# Minibinder replacements against a DUF3168 domain-containing protein from Bacillota

Target sequence: MYDINLELRDILKQIDGVNVCFAYPDNFNKLPAIAYYTLTDKGSMSYDNTVVTNDTTVQIDIYADYPQTCFELSERVYKLLTDNEYYHEMTMDVPNPDDKSIKHKTMRFTKVVERND

Starting binder: SERIKRKLRVILEVMEEYSSPPRARRLRRLRESIQEKTVEEIVSEMKRLFKKFFPGLQAYYEGEKGKKVFMDEN

Modelled complex:
């Protein structure tokens, strides 16, 4: 049984020295942090209806004290996810006008997941 | 291709979320016109708007052959 949330957590935990959490962190006491979040699937059907595939969108948010840390972690996430058949959609710096000491990058990937249930 | 247009739509949606209302309206206009434009036209407009609205910030998507296409190029 395939669970993309378990896969994501296991992949991201290979990165040393990072607080890996589901969704957005409630606080920033443990930086650097990487939050992962999956968006609702859109189903796809084969012509014979024997296999259903879904495009699942994954969001990764990286928070750190320094811009270079965000960059290095984003490159690590990019490689780890693309090596596991996630397709990169975009990466973007996200400004935080309320706390300029926190640097933030957001990334989105998609993965096609086959469901056999 | 439609796959690249999907990536461009996502970038525009994120840019809109972090923009003031006038900037968000301009970005939304472009996003709503994606089906009427070529990928090259959309990328050109996005680079101009990102440079104008988000100077010094980076955004990119992975294009053909794994090439990174940046929205903040000078």
């Amino acid at each position: 049984m395939y669970d993309i949330n378990l896969e994501l957590r296991d992949i991201l935990k290979q990165i040393d020295g990072v607080n890996v959490c589901f969704a957005y962190p409630d606080n920033f006491n443990k930086l650097p942090a990487i939050a992962y979040y999956t968006l609702t699937d859109k189903g796809s059907m084969s012509y014979d209806n024997t296999v259903v595939t879904n495009d699942t969108t994954v969001q990764i948010d990286i928070y750190a004290d320094y811009p270079q840390t965000c960059f290095e972690l984003s490159e690590r996430v990019y490689k780890l996810l693309t090596d596991n058949e996630y397709y990169h959609e975009m990466t973007m710096d996200v400004p935080n006008p309320d706390d300029k000491s926190i640097k933030h990058k957001t990334m989105r990937f998609t993965k096609v997941v086959e469901r056999n249930d | 291709s439609e796959r690249i247009k999907r990536k461009l739509r996502v970038i525009l949606e994120v840019m809109e979320e972090y923009s003031s209302p006038p900037r968000a309206r301009r970005l939304r206009r472009l996003r709503e016109s994606i089906q009427e434009k070529t990928v090259e036209e959309i990328v050109s407009e996005m680079k101009r708007l990102f440079k104008k609205f988000f100077p010094g910030l980076q955004a990119y998507y992975e294009g053909e052959k794994g090439k990174k296409v940046f929205m903040d190029e000078n």

Every structure and binding outcome here comes from computational prediction, and none from measurement.

## Round 1: L57Y and E62D

When L57Y and E62D are applied, contact with the target is predicted to weaken. In the starting binder, loop residue Leu57 rests against target Asp93 and Pro95, while Glu62 in strand 1 hydrogen-bonds to target Tyr78 and touches His88. The variant has no reliable pose, so neither replacement can be singled out. The starting design remains the running best.

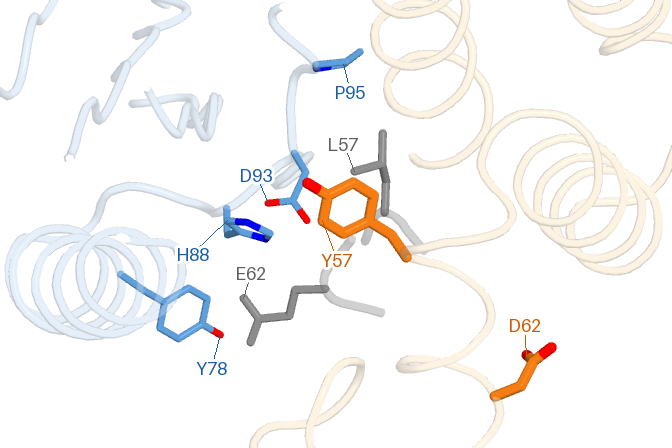
L57Y and E62D overlaid on the earlier pose near target Tyr78, His88, Asp93 and Pro95, with old side chains gray, new ones orange and target residues blue. Throughout, dashed lines are the polar contacts of just the one model drawn; the text goes by what most predictions agree on, which may be fewer bonds.

## Round 2: Y18Q and G63D

The Y18Q/G63D variant is predicted to bind the target better. In binder helix 1, Gln18 lies against target Val94, as tyrosine did. Position 63 in strand 1 makes no lasting contact either way, although neighbouring Glu62 now leans on target Tyr78. These contacts do not reveal which replacement helps. Both enter the running best.

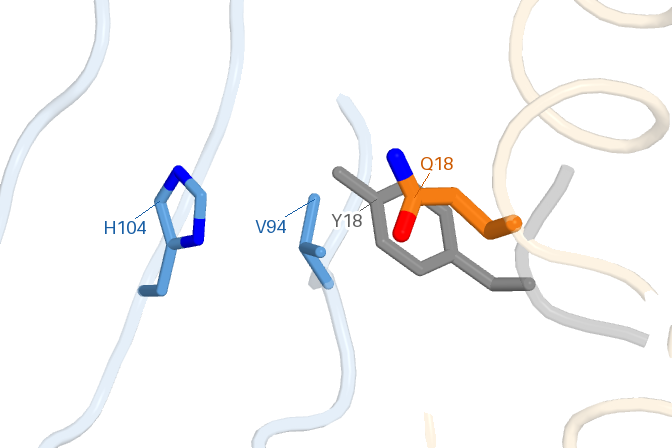
Y18Q beside target Val94 and His104.

## Round 3: F50L

Predicted consequence of F50L: greatly weakened binding. Phe50 in binder helix 3 presses against target Met92, which leucine hardly reaches. Aromatic rings pair well with methionine, and the smaller side chain probably leaves it less well covered. A new hydrogen bond from binder Gln58 to target Lys105 does not compensate. Phe50 stays.

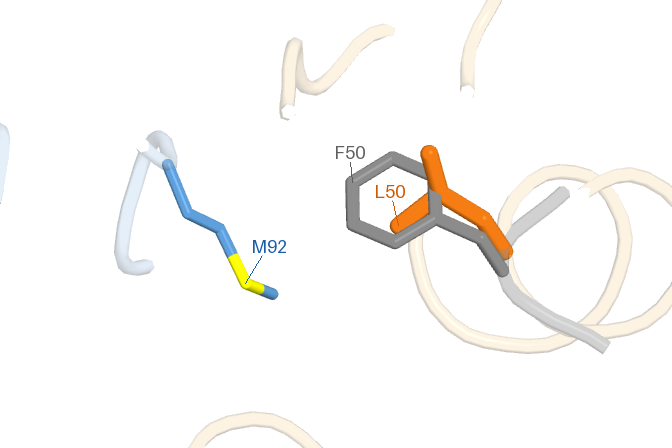
F50L beside target Met92.

## Round 4: Q58Y

By the model's reckoning, the Q58Y variant is a much weaker binder than the running best. Position 58 in binder strand 1 hydrogen-bonds through its backbone to target Asp93 with either side chain, and binder Glu62 gains contact with target His88. The contacts leave the drop unexplained. Gln58 stays.

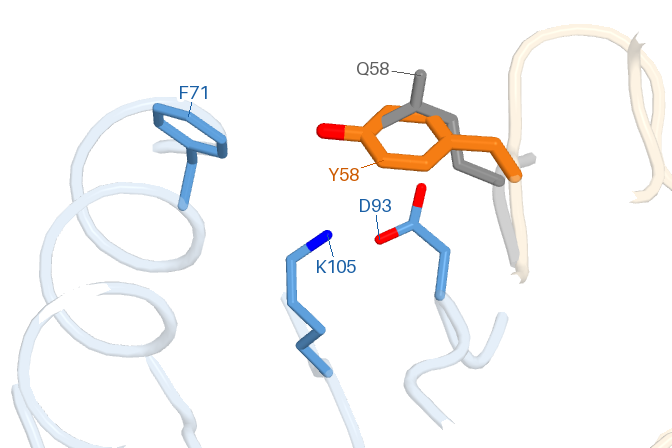
Q58Y with target Phe71, Asp93 and Lys105.

## Round 5: K7H

Here's the takeaway for K7H: predicted binding deteriorates. Lys7 in binder helix 1 hydrogen-bonds to the backbone of target His88 and lies against Glu89. The shorter, mostly neutral histidine bonds to Glu89 instead, and the pose shifts.

Binder Ile11, Val14 and Met15 pick up target Met92, Val94 and Pro95, respectively. However, Val14 leaves target Met90, and binder Phe50 and Phe54 both leave Met92, which plausibly costs more than is gained. Lys7 stays.

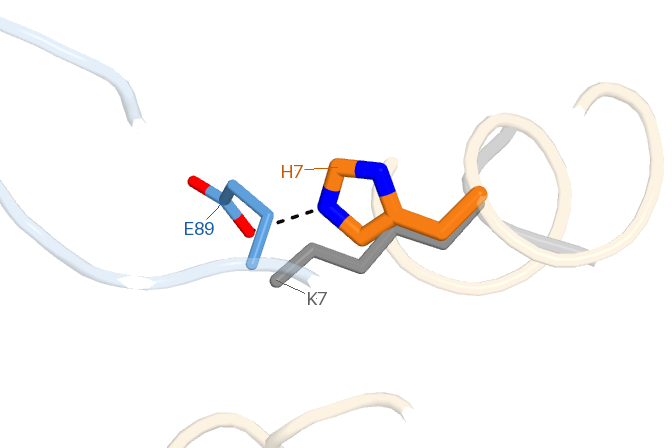
K7H beside target Glu89, with the old binder overlaid on the new pose.

## Round 6: L57K

The binder with L57K is predicted to outbind the running best by a wide margin. Like leucine, lysine in this binder loop lies against target Asp93 and Pro95. Its hydrocarbon stem can preserve the packing while its positive charge may complement Asp93, though no salt bridge appears. Binder Arg6 also gains a hydrogen bond to target Thr110. L57K is carried forward.

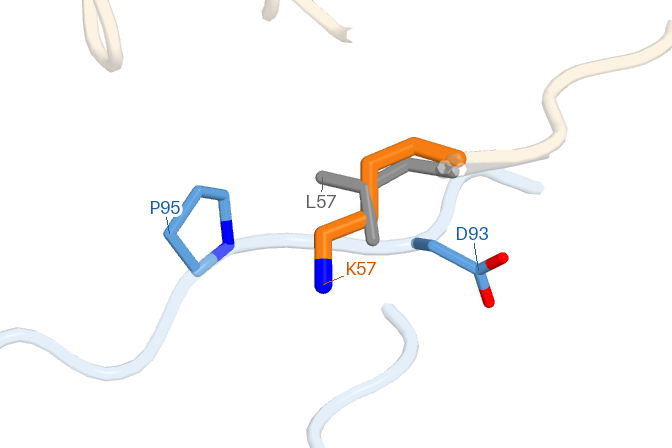
L57K beside target Asp93 and Pro95.

## Round 7: M15Q and Y61Q

When M15Q and Y61Q are applied, contact with the target is expected to weaken sharply. Met15 in binder helix 1 sits against target Met92, whereas Tyr61 in strand 1 only grazes target Glu89. No dependable pose emerges. Polar glutamine may suit the methionine surface poorly, but losing the tyrosine could matter too. Neither replacement is kept.

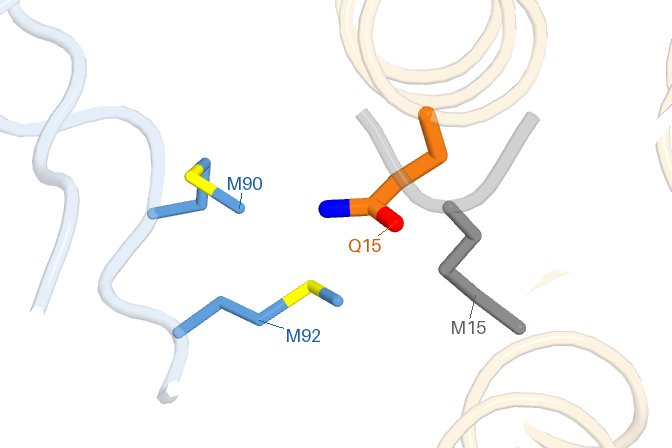
M15Q overlaid on the earlier pose near target Met90 and Met92.

## Round 8: K57R

The K57R variant binds the target about as well in the prediction. Arginine keeps the binder loop against target Asp93 and Pro95, consistent with this site favoring a long, positively charged side chain of either kind. The running best keeps Lys57.

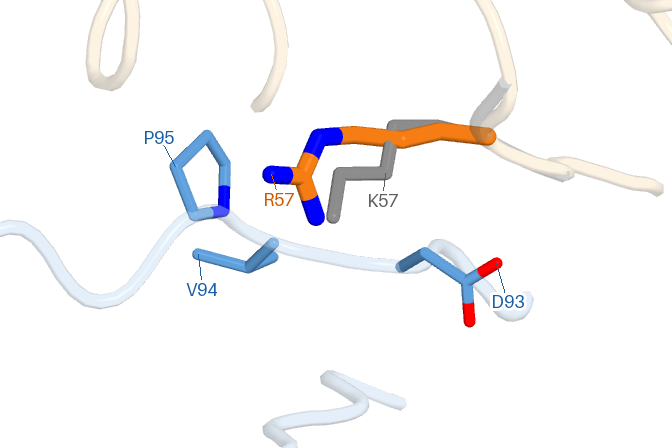
K57R with target Asp93, Val94 and Pro95.

## Round 9: Q58E and A59Q

Computed consequence of Q58E and A59Q: much weaker binding. In binder strand 1, Gln58 pairs its backbone with target Asp93, and Ala59 tucks against target Met92. The variant cannot be placed with confidence. Glutamate might repel Asp93, and glutamine might crowd Met92, but the effects cannot be separated. Both replacements are dropped.

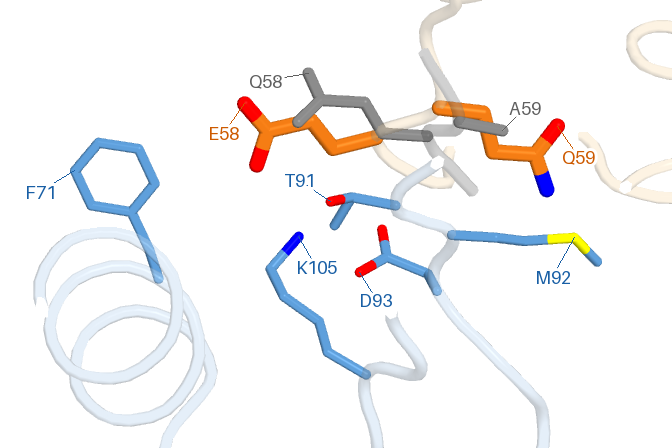
Q58E and A59Q overlaid on the earlier pose near target Phe71, Thr91, Met92, Asp93 and Lys105.

## Round 10: A59S

The model rates the A59S variant a far weaker binder than the running best. Serine retains the alanine's contact with target Met92 and adds a hydrogen bond to the backbone of target Thr91. That bond may not repay the cost of taking a hydroxyl out of water and into a hydrophobic spot. Binder Ala59 stays.

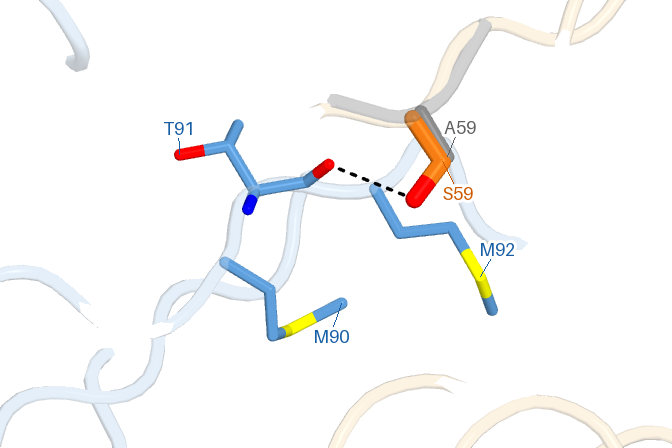
A59S with target Met90, Thr91 and Met92.

## Round 11: E13Y and Y60S

The takeaway for E13Y and Y60S is that predicted binding deteriorates badly. Glu13 in binder helix 1 only brushes target Arg108. Tyr60 in strand 1 rests on target His88 and Thr91, hydrogen-bonding to Thr91 through both backbone and side chain. The variant yields no trustworthy pose. Removing the ring is a plausible cause, though losing a negative charge near Arg108 could contribute. Neither replacement is kept.

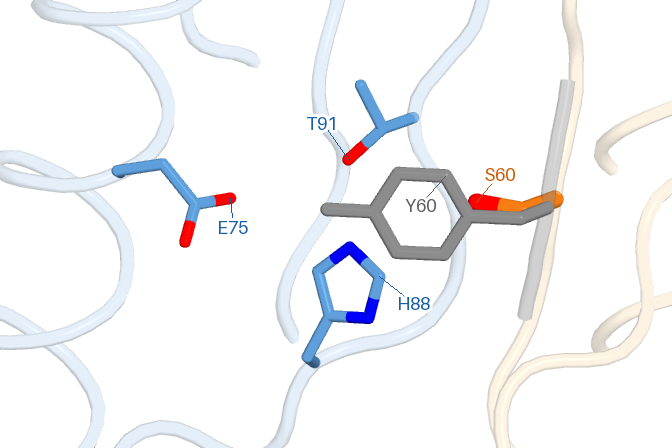
Y60S with target Glu75, His88 and Thr91.

## Round 12: V10N

The binder with V10N is predicted to outbind the running best. Val10 in binder helix 1 touches target Met90 and Arg108. Asparagine gives up Met90 but stays against Arg108 and hydrogen-bonds to it, suggesting that a polar group suits this charged neighbour.

Binder Lys7 gains contact with target Tyr87, and binder Val14 with target Thr106, while binder Arg6 loses its hydrogen bond to target Thr110. V10N is carried forward.

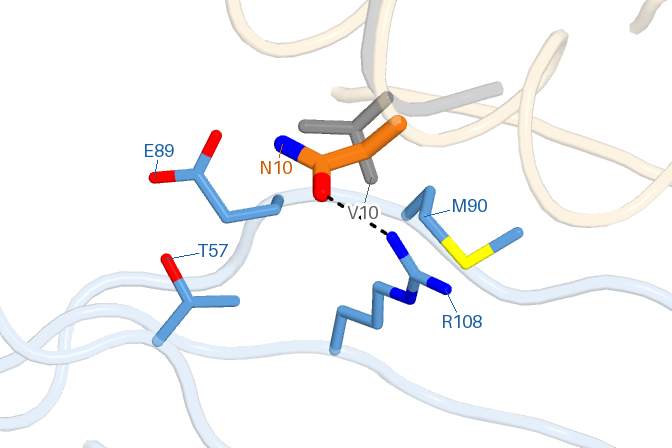
V10N with target Thr57, Glu89, Met90 and Arg108.

## Round 13: F54T

With F54T, contact with the target should weaken greatly, according to the model. Phe54 in the binder loop spans target Met92 and Pro95, while threonine keeps no consistent contact. The hydrogen bond from binder Asn10 to target Arg108 also disappears, so the ring may help seat the wider interface. Phe54 stays.

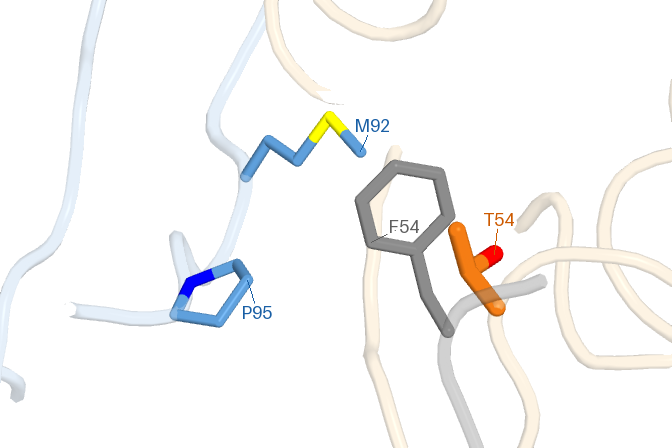
F54T beside target Met92 and Pro95.

## Round 14: E62Q

The E62Q variant is predicted to bind about as well. Glutamine preserves this strand position's hydrogen bond and packing with target Tyr78 and adds a hydrogen bond to target His88. Binder Asn10 gains contact with target Glu89, while binder Lys7 stops packing against target Tyr87. The negative charge appears dispensable, but the running best keeps Glu62.

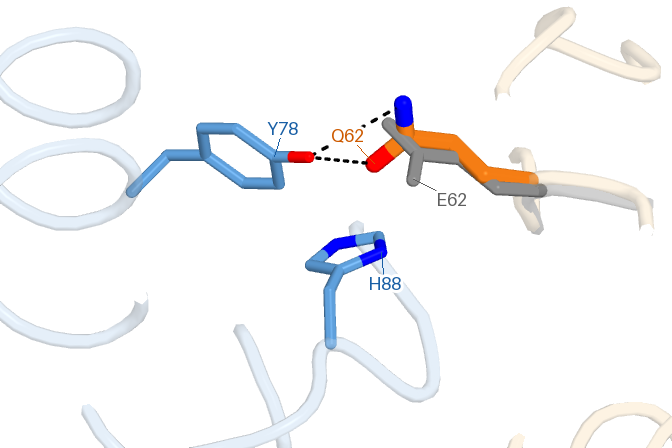
E62Q beside target Tyr78 and His88.

## Round 15: K7R

Modelled consequence of K7R: preserved binding. Binder Lys7 hydrogen-bonds to target Tyr87 and the His88 backbone, and lies against Tyr87 and Glu89. Arginine keeps only the Glu89 contact.

Binder Arg3 also leaves target Tyr87, and binder Tyr60 loses its side-chain bond to target Thr91. New hydrogen bonds from binder Asn10 to target Glu89 and binder Glu62 to target His88 may offset this, as may the retained positive charge. Lys7 stays.

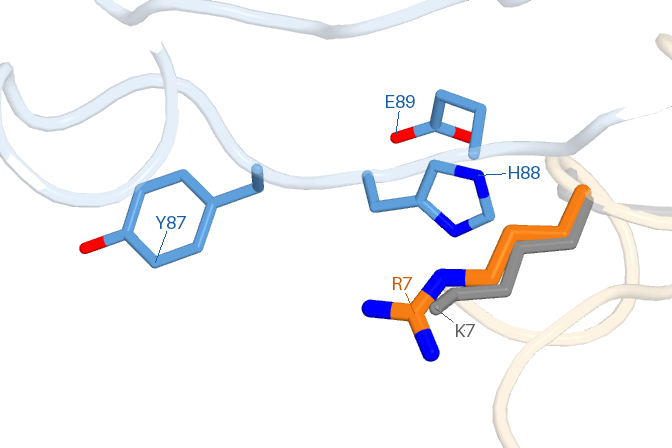
K7R with target Tyr87, His88 and Glu89.

## Round 16: F54Y

By the model's reckoning, the F54Y variant is about as good a binder as the running best. Tyrosine covers target Met92 and Pro95 as phenylalanine does. Set beside the threonine result, this suggests that the binder loop needs a large ring and tolerates an added hydroxyl. Phe54 stays.

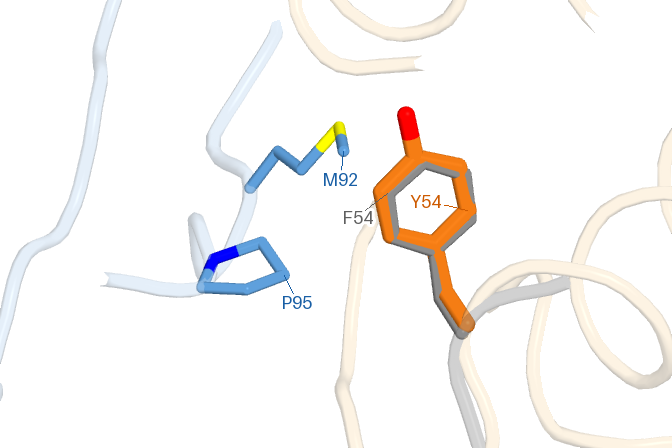
F54Y beside target Met92 and Pro95.

## Round 17: K7Y

Here's the takeaway for K7Y: predicted binding falls steeply. Like arginine, tyrosine keeps only the contact with target Glu89. The changes at binder Arg3, Asn10 and Tyr60 recur, but Glu62 gains no bond, and binder Val14 leaves target Thr106. Since arginine is tolerated and histidine and tyrosine are not, a flexible, positive side chain near Glu89 probably matters more than lysine's particular hydrogen bonds. Lys7 stays.

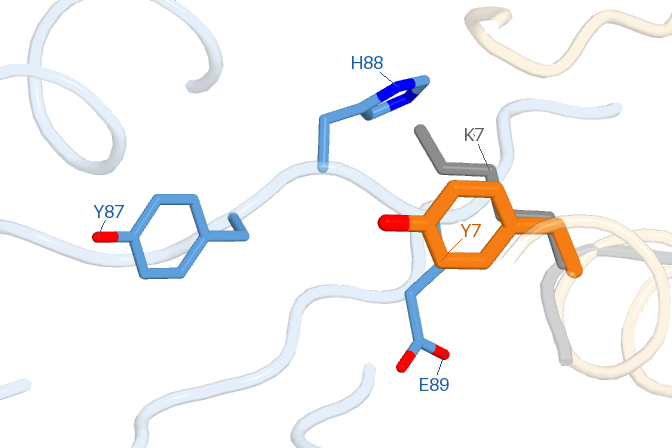
K7Y with target Tyr87, His88 and Glu89.

## Round 18: Q18E

The binder with Q18E roughly matches the running best in predicted binding. Glutamate, similar in shape to glutamine, still rests against target Val94, so the added charge seems to matter little. Binder Asn10 gains contact with target Glu89, and binder Arg3 loses target Tyr87. Gln18 stays.

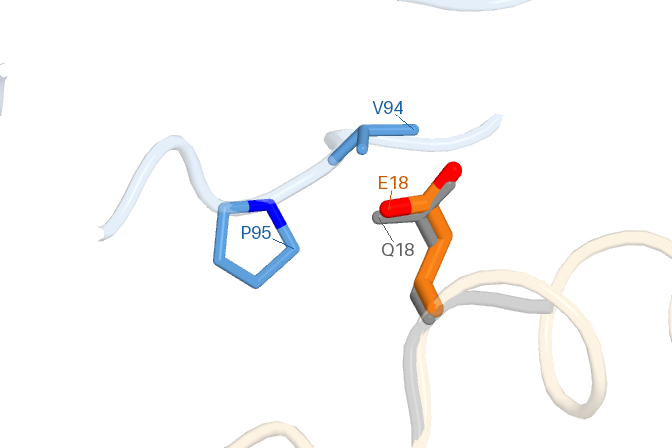
Q18E beside target Val94 and Pro95.

## The resulting design

The best design overall comes from round 12 and carries V10N, Y18Q, L57K and G63D. It is predicted to bind far better than the starting design, with a confidently modelled interface.

Final binder: SERIKRKLRNILEVMEEQSSPPRARRLRRLRESIQEKTVEEIVSEMKRLFKKFFPGKQAYYEDEKGKKVFMDEN

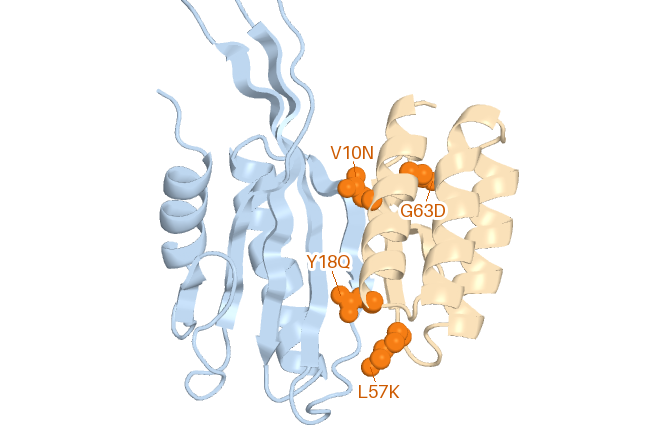
The final complex, with the target pale blue, the binder pale orange and side chains that differ from the start shown as orange spheres.

## What this target wants from a binder

The predictions favor hydrophobic cover for target Met90 and Met92, supplied by binder Ile11, Val14, Met15, Phe50, Phe54 and Ala59. Within this patch they prefer aromatic rings at binder positions 50 and 54 and a small, nonpolar side chain at 59.

Alongside it, binder Gln58 and Tyr60 pair their backbones with target Asp93 and Thr91. Both are worth retaining, although Tyr60 is never replaced alone.

Around the patch, the predictions favor lysine or arginine at binder position 7, near target Glu89, and at 57, near target Asp93. They prefer asparagine to valine at binder position 10, facing target Arg108, and accept glutamate or glutamine at 18 and 62. The final model also has salt bridges from binder Arg6 to target Asp55 and Glu89, binder Glu13 and Glu17 to target Arg108, and binder Lys68 to target Glu75, none tested in isolation.

The predictions argue against shrinking the binder's rings at 50 and 54, or placing a ring at 7, tyrosine at 58 or serine at 59. An added hydrogen bond does not guarantee better predicted binding, especially if it comes at the expense of the hydrophobic surroundings of target Met92.